Q: The target is [ribosomal protein bS18]-alanine N-acetyltransferase from a Nocardioidaceae bacterium.

Target sequence: MRLRTARLDDVPALARLERDCFGDQAWSEAVVQAELADVPGIRYVVIAAEGDSLVGYGVLTVASETADIQRVAVAAGCRRRGTGRRLLAELLHEASRRGCSTVLLELAADNVAARALYAAAGLSTVTARQDYYGPGRDAVVMSRSLDGGTAGSE

Starting minibinder: DYLKFLTKEAKKVIKEFYEYLKKNGIIPKNKKETSIAFFHYVHVKPPKPKGITPYEHRRIREFIVFFFLEILKNQ

The two are predicted to dock like this:
């Protein structure tokens, strides 16, 4: 498994991965193309590949001092442990490389696996947004400081 | 048009942000801390408008953040 920056040629494969991961909540192919069109601008899109197969991807948006993790997705059929962790580490590294002080993300409150993944990377819940995804479907906002309190200690 | 709508929404959110800071006694030390506080605020407080997707809401928030960063740059 290797990481590389996404290219416009990846759009069809990413759209298929989106449908496999998110079903009716998947980004359309047009949305996926729009996300890649901003690279290397304010957006950073990285894919995880095993041979010719795309097995995951991550999306980061950078706004001056802050970064927003927009997506971390891993193929359900790929049983490679740690793909999500490696994608997340790469996004955090890129946010730090671009000089961000803070990273935030939001996700469904009941997504226990993703919350555990993010918590293991040092993100903590800062708030919940009631009914954000629909009635009874809350979001949580998680964040982490990048200001080298941790990194500068080394 | 749509740009006028987004600009009006951005100005509204910015006004609400400063009211929020005042109400909660939050005083950012500099432009960097102000921008971080605003980015955080935008993810936490303004409700998602009815009839738009979480993705569409994120793109609106992106516009608002960059609109604010331009204002902050010129202070």
């Amino acid at each position: 498994m290797r990481l590389r920056t996404a290219r416009l040629d990846d759009v069809p494969a990413l759209a298929r991965l989106e449908r496999d991961c998110f079903g009716d909540q998947a980004w359309s192919e047009a949305v996926v193309q729009a996300e890649l069109a901003d690279v290397p601008g304010i957006r950073y899109v990285v894919i995880a590949a095993e041979g010719d197969s795309l097995v995951g991807y991550g999306v980061l948006t950078v706004a001056s001092e802050t970064a927003d993790i927009q997506r971390v997705a891993v193929a359900a059929g790929c049983r490679r442990r740690g793909t999500g962790r490696r994608l997340l580490a790469e996004l955090l590294h890129e946010a730090s490389r671009r000089g961000c002080s803070t990273v935030l993300l939001e996700l469904a409150a009941d997504n226990v696996a993703a919350r555990a993944l993010y918590a293991a990377a040092g993100l903590s819940t800062v708030t919940a947004r009631q009914d954000y995804y629909g009635p009874g479907r809350d979001a949580v906002v998680m964040s982490r400081s990048l200001d080298g309190g941790t990194a500068g200690s080394e | 048009d749509y740009l006028k709508f987004l600009t009006k929404e951005a100005k509204k959110v910015i006004k609400e942000f400063y009211e929020y800071l005042k109400k909660n006694g939050i005083i950012p030390k500099n432009k960097k801390e102000t921008s971080i506080a605003f980015f955080h605020y935008v993810h936490v407080k303004p409700p998602k408008p009815k009839g738009i997707t979480p993705y569409e809401h994120r793109r609106i928030r992106e516009f608002i953040v960059f609109f604010f960063l331009e204002i902050l740059k010129n202070q």

A: All structures and binding outcomes here are computed, and none has been measured.

Q: What comes of changing the binder's arginine 59 to isoleucine and leucine 69 to aspartate, both in its third helix?

A: The variant is expected to be a much weaker binder, with no reliable placement on the target. Arg59 had a salt bridge to the target's Glu35, and Leu69 lay against its Ala63 and Ser64. Losing a charge pair or putting charge on a nonpolar contact could each hurt. The start remains the working design.

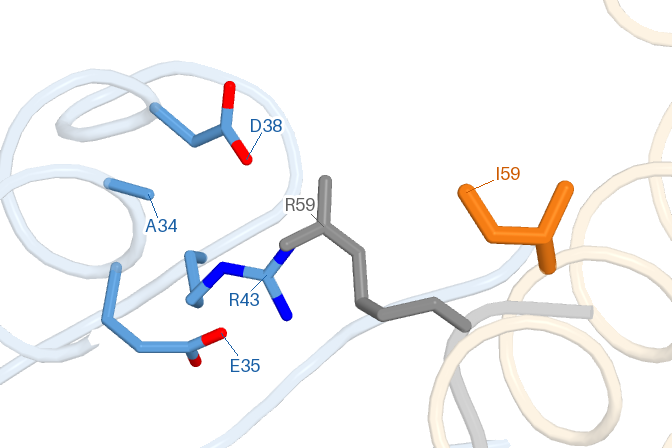
Arginine 59 to isoleucine, overlaid on the earlier pose near target Glu35, Asp38 and Arg43, with the old side chain gray, the new orange and target residues blue. In every panel, a dashed line is a polar contact in that particular model; the text follows the consensus of the predictions, so the two can differ.

Q: What about serine 35 to methionine, phenylalanine 39 to tyrosine, proline 46 to glycine and glutamate 62 to methionine?

A: Much weaker binding is predicted, again without a dependable pose. In the binder's second helix, Ser35 only grazed target Glu65, while Phe39 covered a patch including Thr66, Asp68 and Leu104. Pro46, in the following loop, made a backbone hydrogen bond to target Arg129, and third-helix Glu62 paired with target Arg43. No single culprit can be identified.

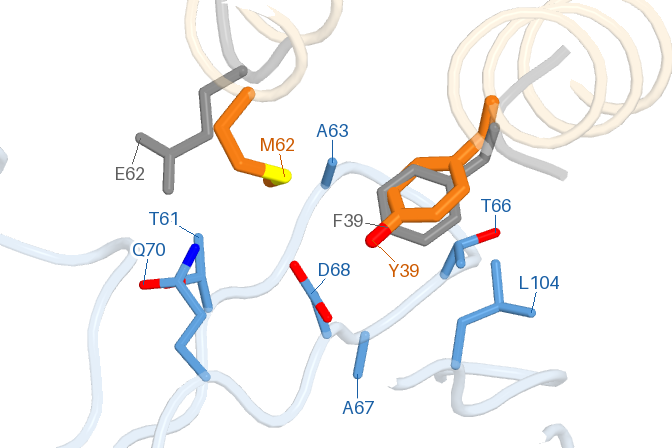
Phenylalanine 39 to tyrosine and glutamate 62 to methionine, near target Thr66, Asp68, Gln70 and Leu104.

Q: And proline 46 to alanine with glutamate 62 to glutamine?

A: This is expected to be a stronger binder and becomes the working design. Ala46 only brushes target Arg129, while Gln62 trades the Arg43 salt bridge for a hydrogen bond to target Gln70. The binder's Arg58 gains a salt bridge to target Asp68 and a bond to the Ile69 backbone. Removing a negative charge near this acidic site may help.

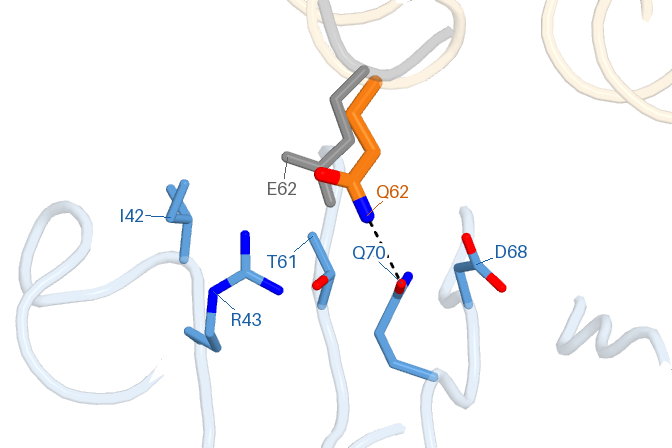
Glutamate 62 to glutamine, near target Arg43, Asp68 and Gln70.

Q: How does a round of lysine 32 to arginine, tyrosine 55 to phenylalanine, arginine 59 to glutamine and phenylalanine 66 to tyrosine fare?

A: It should be a far weaker binder. Second-helix Arg32 adds a salt bridge to target Glu65, but in the third helix Phe55 loses the hydrogen bond to target Glu35, and Gln59 loses the bridges to Glu35 and Asp38. Tyr66 keeps target Ile42 and Ala63 but leaves Thr61. Abandoning Glu35 is a plausible cost.

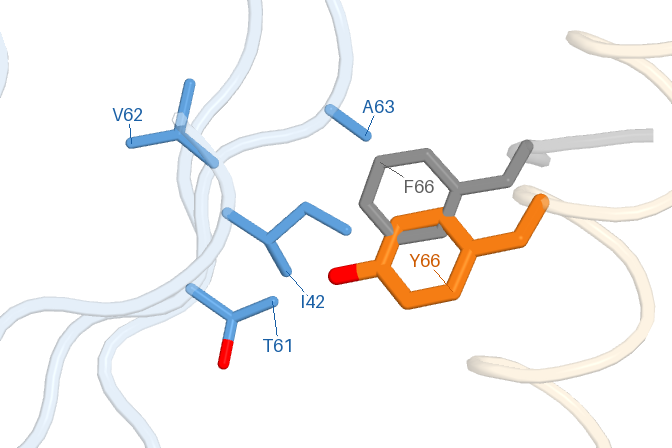
Phenylalanine 66 to tyrosine, near target Ile42, Thr61 and Ala63.

Q: What happens with phenylalanine 39 to isoleucine and histidine 43 to phenylalanine?

A: The prediction is a weaker binder. Ile39 still meets target Thr66 but no longer reaches Leu104. Phe43, a helical turn along, keeps histidine's contact with target Leu104 and its backbone bond to Arg129. Packing also thins elsewhere, so neither substitution can be blamed alone.

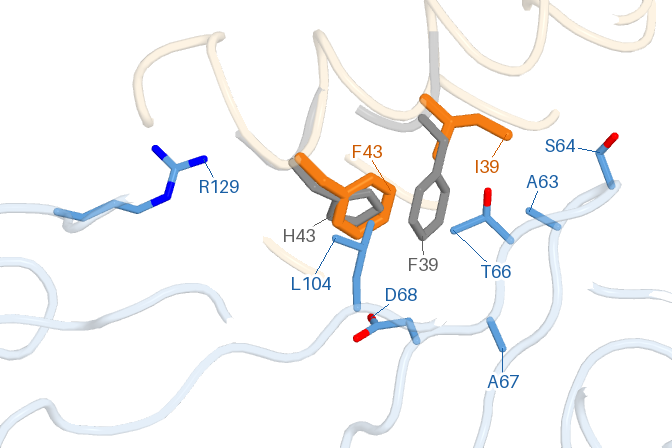
Histidine 43 to phenylalanine and phenylalanine 39 to isoleucine, near target Thr66, Leu104 and Arg129.

Q: Take valine 44 to leucine, alanine 46 to leucine, arginine 61 to lysine and glutamine 62 to glutamate.

A: Binding is expected to weaken. Leu44 shifts from target Thr127 to Val141, and Leu46 bonds to Arg129 through its backbone. Lys61 keeps the salt bridge to target Glu106 but lacks arginine's hydrogen bond to Tyr132. Glu62 returns to target Arg43 and the binder's Arg58 leaves Asp68, suggesting that the charge at 62 influences where Arg58 settles.

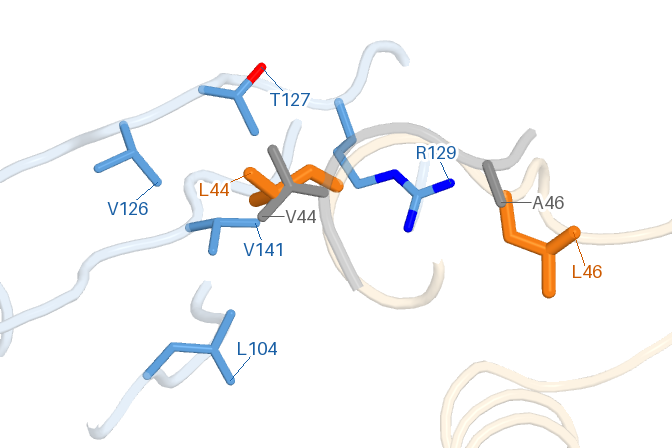
Valine 44 to leucine and alanine 46 to leucine, near target Val126, Thr127, Arg129 and Val141.

Q: What of proline 54 to arginine and arginine 58 to tyrosine?

A: A much weaker binder is predicted. Arg54 keeps proline's packing against the target's loop residues Tyr132 and Tyr133 and adds a hydrogen bond, but sits near the positive Arg71. Tyr58 bonds to target Glu35 and Arg43 while losing the salt bridges to Asp68 and Glu106. Both changes appear to match the target's charges less well.

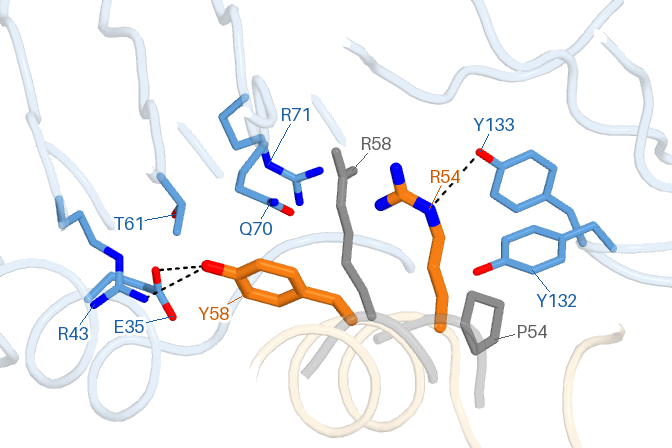
Arginine 58 to tyrosine and proline 54 to arginine, near target Glu35, Arg43, Arg71 and Tyr133.

Q: And lysine 32 to histidine with arginine 58 to lysine?

A: That pair is expected to give a weaker binder. His32 adds a hydrogen bond to target Glu65, but Lys58 merely rests on Gln70, without the links to Asp68, Ile69 and Glu106. Lysine preserves the charge yet probably cannot engage several partners as arginine's broad tip does.

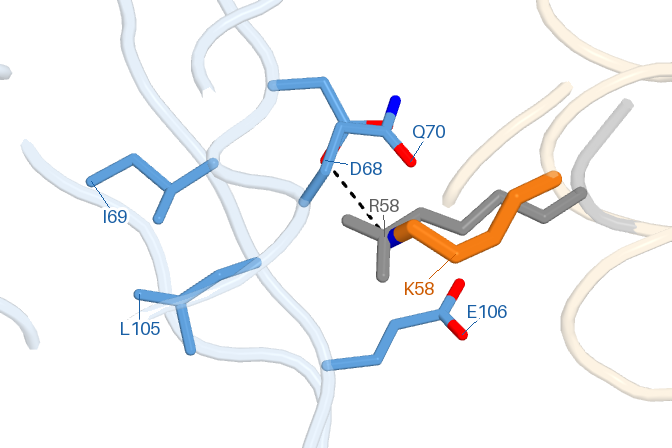
Arginine 58 to lysine, near target Asp68, Ile69, Gln70 and Glu106.

Q: What follows from arginine 59 to histidine and glutamine 62 to leucine?

A: Predicted binding falls sharply. His59, shorter and largely neutral, loses the salt bridges to target Glu35 and Asp38. Leu62 leans on target Thr61 instead of bonding to Gln70, and the binder's Arg58 lets go of Asp68. The new packing seems a poor exchange for those polar links.

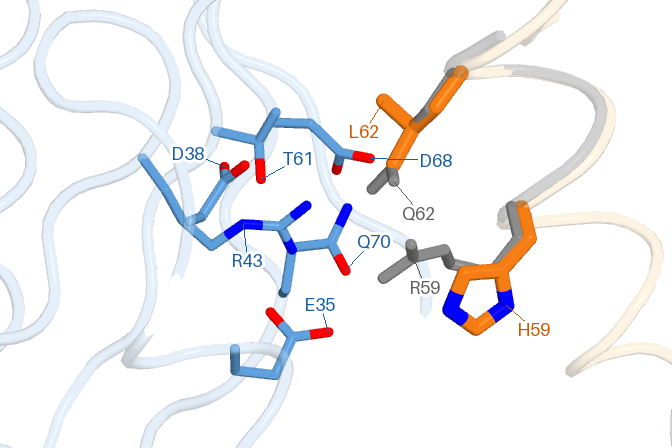
Arginine 59 to histidine and glutamine 62 to leucine, near target Glu35, Asp38, Thr61 and Gln70.

Q: How about valine 44 to alanine and arginine 59 to lysine?

A: The result is expected to be a stronger binder, and it becomes the working design. Ala44 keeps target Thr127 while releasing Val126, and Lys59 keeps the bridge to Glu35 but not Asp38. Neither explains the gain directly. The second helix may seat better, since Lys32 now bonds to target Ser101 and Phe39 reaches Ala67 and Thr102.

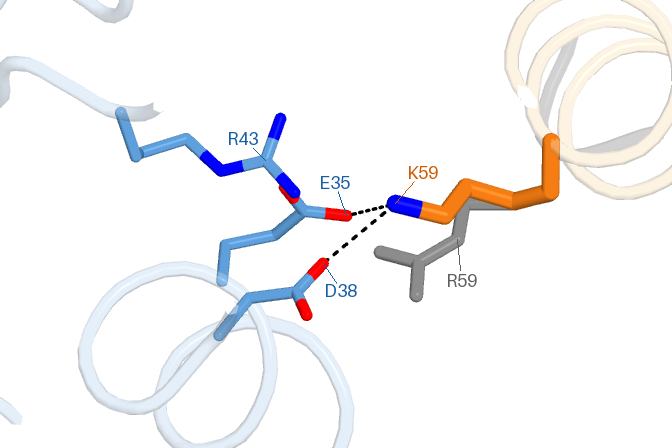
Arginine 59 to lysine, near target Glu35, Asp38 and Arg43.

Q: What do phenylalanine 39 to isoleucine and lysine 59 to tyrosine do?

A: They make a far weaker binder in the prediction. Ile39 touches only target Ala63 and Thr66, and neutral Tyr59 scarcely meets Glu35. The binder's His40 also loses its hydrogen bonds to target Thr102 and Ser143. The result fits a preference for positive charge at 59, though both helices lose contacts.

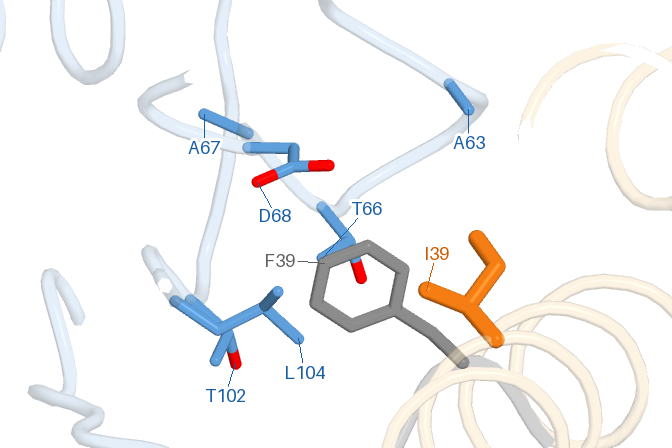
Phenylalanine 39 to isoleucine, near target Ala63, Thr66, Asp68 and Leu104.

Q: And histidine 43 to valine with arginine 58 to glycine?

A: This variant is expected to be a much weaker binder. Val43 keeps the backbone bond to target Arg129 but moves from Leu104 to Val141. Gly58 has no side chain to reach target Asp68, Gln70 or Glu106. Both helices thus loosen their hold on the target's strands.

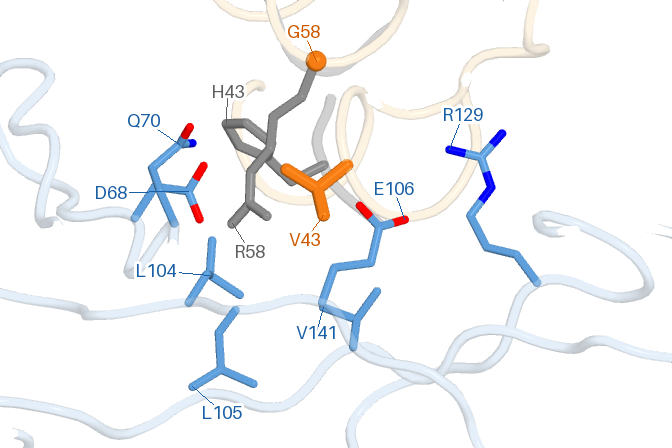
Histidine 43 to valine and arginine 58 to glycine, near target Asp68, Leu104, Glu106 and Val141.

Q: What about lysine 45 to tyrosine and arginine 58 to threonine?

A: Weaker binding is expected. Tyr45, at the end of the second helix, stays on the fringe as lysine did, skimming target Thr127 and Arg129. Thr58 only grazes target Gln70 and is too short to replace the salt bridges, which may account for the decline.

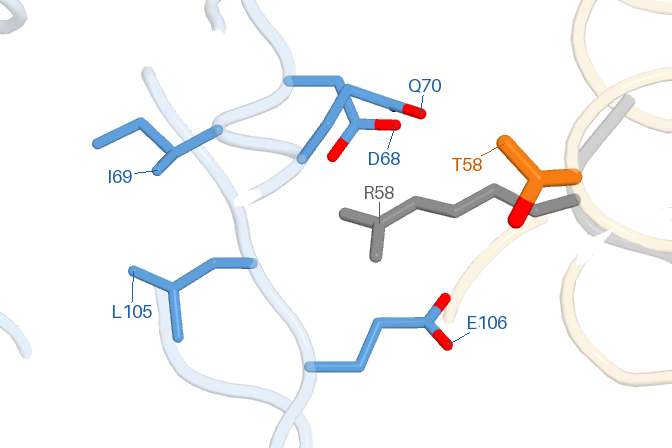
Arginine 58 to threonine, near target Asp68, Gln70 and Glu106.

Q: Consider phenylalanine 39 to alanine, lysine 45 to histidine, alanine 46 to valine and arginine 58 to glycine.

A: Predicted binding is about unchanged, so the working design stays. Ala39 retains only target Thr66, Gly58 makes no lasting contact, His45 remains peripheral and Val46 keeps the backbone bond to Arg129. The binder's His43 gains a hydrogen bond to target Asp68, which may compensate, but the contacts do not fully explain this tolerance. Arg58 is apparently dispensable in some settings.

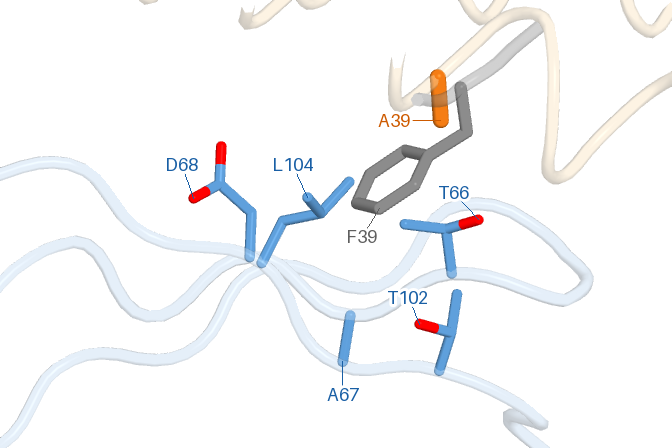
Phenylalanine 39 to alanine, near target Thr66, Asp68, Thr102 and Leu104.

Q: What results from phenylalanine 39 to histidine, histidine 40 to threonine, lysine 45 to phenylalanine and valine 65 to isoleucine?

A: These are expected to yield a stronger binder, the new working design. His39 keeps a ring against target Thr66 and Leu104 and adds a hydrogen bond to Asp68. Thr40 gives up the bonds to target Thr102 and Ser143, Phe45 settles onto Val126 and Thr127, and Ile65, like valine, hardly meets Ala63. The binder's His43 now bonds to target Asp68 and Glu106, while Arg58 leaves Asp68. Histidine plausibly suits this mixed acidic and nonpolar patch, but the credit belongs to the set.

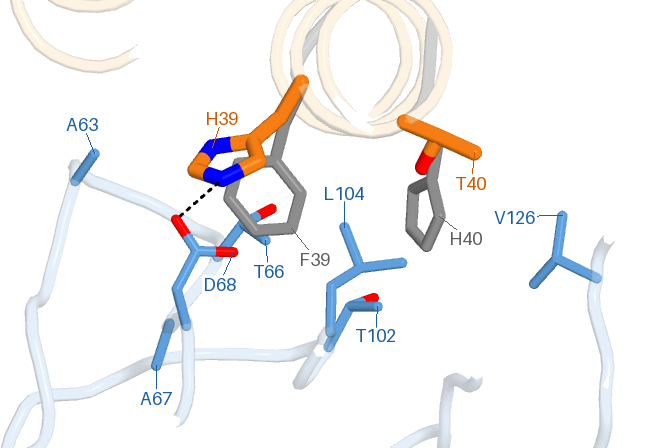
Phenylalanine 39 to histidine and histidine 40 to threonine, near target Thr66, Asp68, Thr102 and Leu104.

Q: And valine 42 to arginine with arginine 58 to tryptophan?

A: A far weaker binder is predicted, with no trustworthy pose. The binder's Val42 had a backbone bond to target Arg129, so arginine there might be repelled. Bulky, uncharged tryptophan cannot reproduce Arg58's salt bridge to target Glu106. Either could contribute.

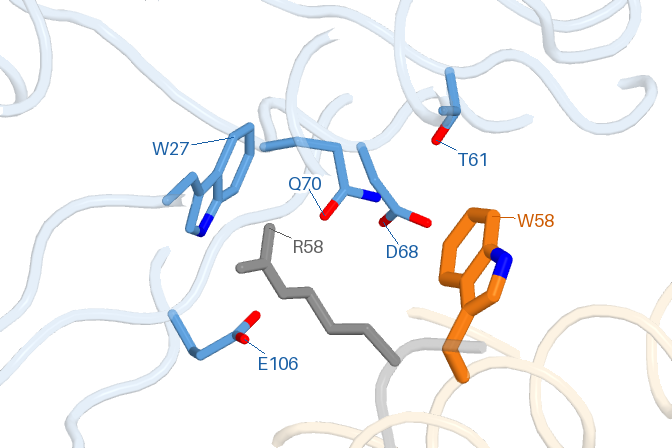
Arginine 58 to tryptophan, overlaid on the earlier pose near target Trp27, Asp68, Gln70 and Glu106.

Q: How do histidine 39 to tyrosine and arginine 58 to aspartate fare?

A: Together they are expected to make a much weaker binder. Tyr39 preserves histidine's contacts and adds target Ala63, but the binder's His43 loses Asp68 and Leu104. Asp58 still bonds to target Gln70, yet forfeits the Glu106 bridge and brings negative charge near Asp68. Repulsion and displacement of His43 are both plausible causes.

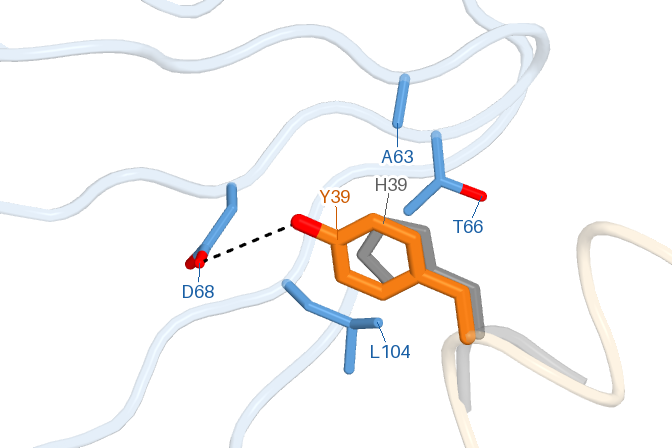
Histidine 39 to tyrosine, near target Ala63, Thr66, Asp68 and Leu104.

Q: What about histidine 39 to lysine and proline 54 to valine?

A: Binding is predicted to be far weaker, and no convincing complex emerges. His39 had combined packing with a bond to target Asp68, and Pro54 had nestled against Tyr132 and Tyr133. Flexible lysine and branched valine may fit poorly where the rings were, though the uncertain pose leaves this open.

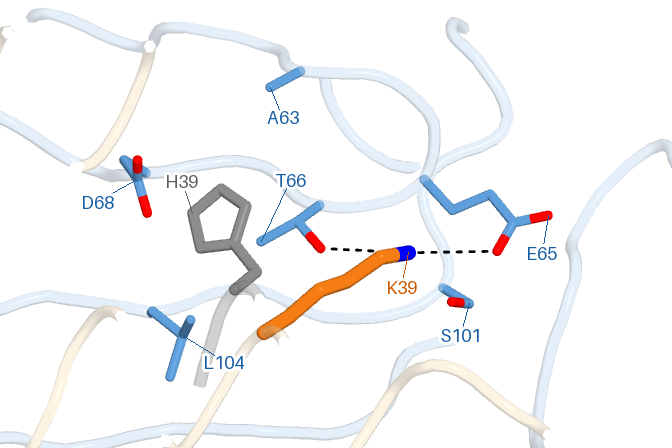
Histidine 39 to lysine, near target Thr66, Asp68 and Leu104.

Q: Which design comes out best overall?

A: The working design carrying His39, Thr40, Ala44, Phe45, Ala46, Lys59, Gln62 and Ile65. It is expected to be a much stronger binder than the start, and its interface is modelled with confidence.

Final sequence: DYLKFLTKEAKKVIKEFYEYLKKNGIIPKNKKETSIAFHTYVHAFAPKPKGITPYEHRKIRQFIIFFFLEILKNQ

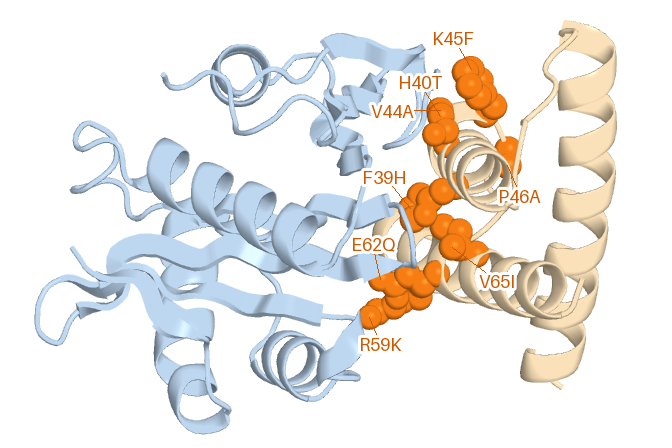
The whole final complex, with the target pale blue, the binder pale orange and side chains that differ from the start as orange spheres.

Q: What does this target want from a binder?

A: On the binder's second helix, the predictions favor histidines at 39 and 43, which pack on target Leu104 while hydrogen bonding to Asp68. Small residues at 44 and 46 and phenylalanine at 45 accompany them, with backbone bonds holding target Arg129.

On the third helix, they favor proline at 54 against target Tyr132 and Tyr133, tyrosine at 55 and a positive side chain at 59 for Glu35, arginines at 58 and 61 for Glu106, and neutral, polar glutamine at 62. Nonpolar Phe66 and Leu69 cover the area around target Ala63.

They disfavor neutral residues at 59, isoleucine at 39, and acidic or aromatic residues at 58. Since substitutions always come in groups here, each preference is an inference from the combinations tried.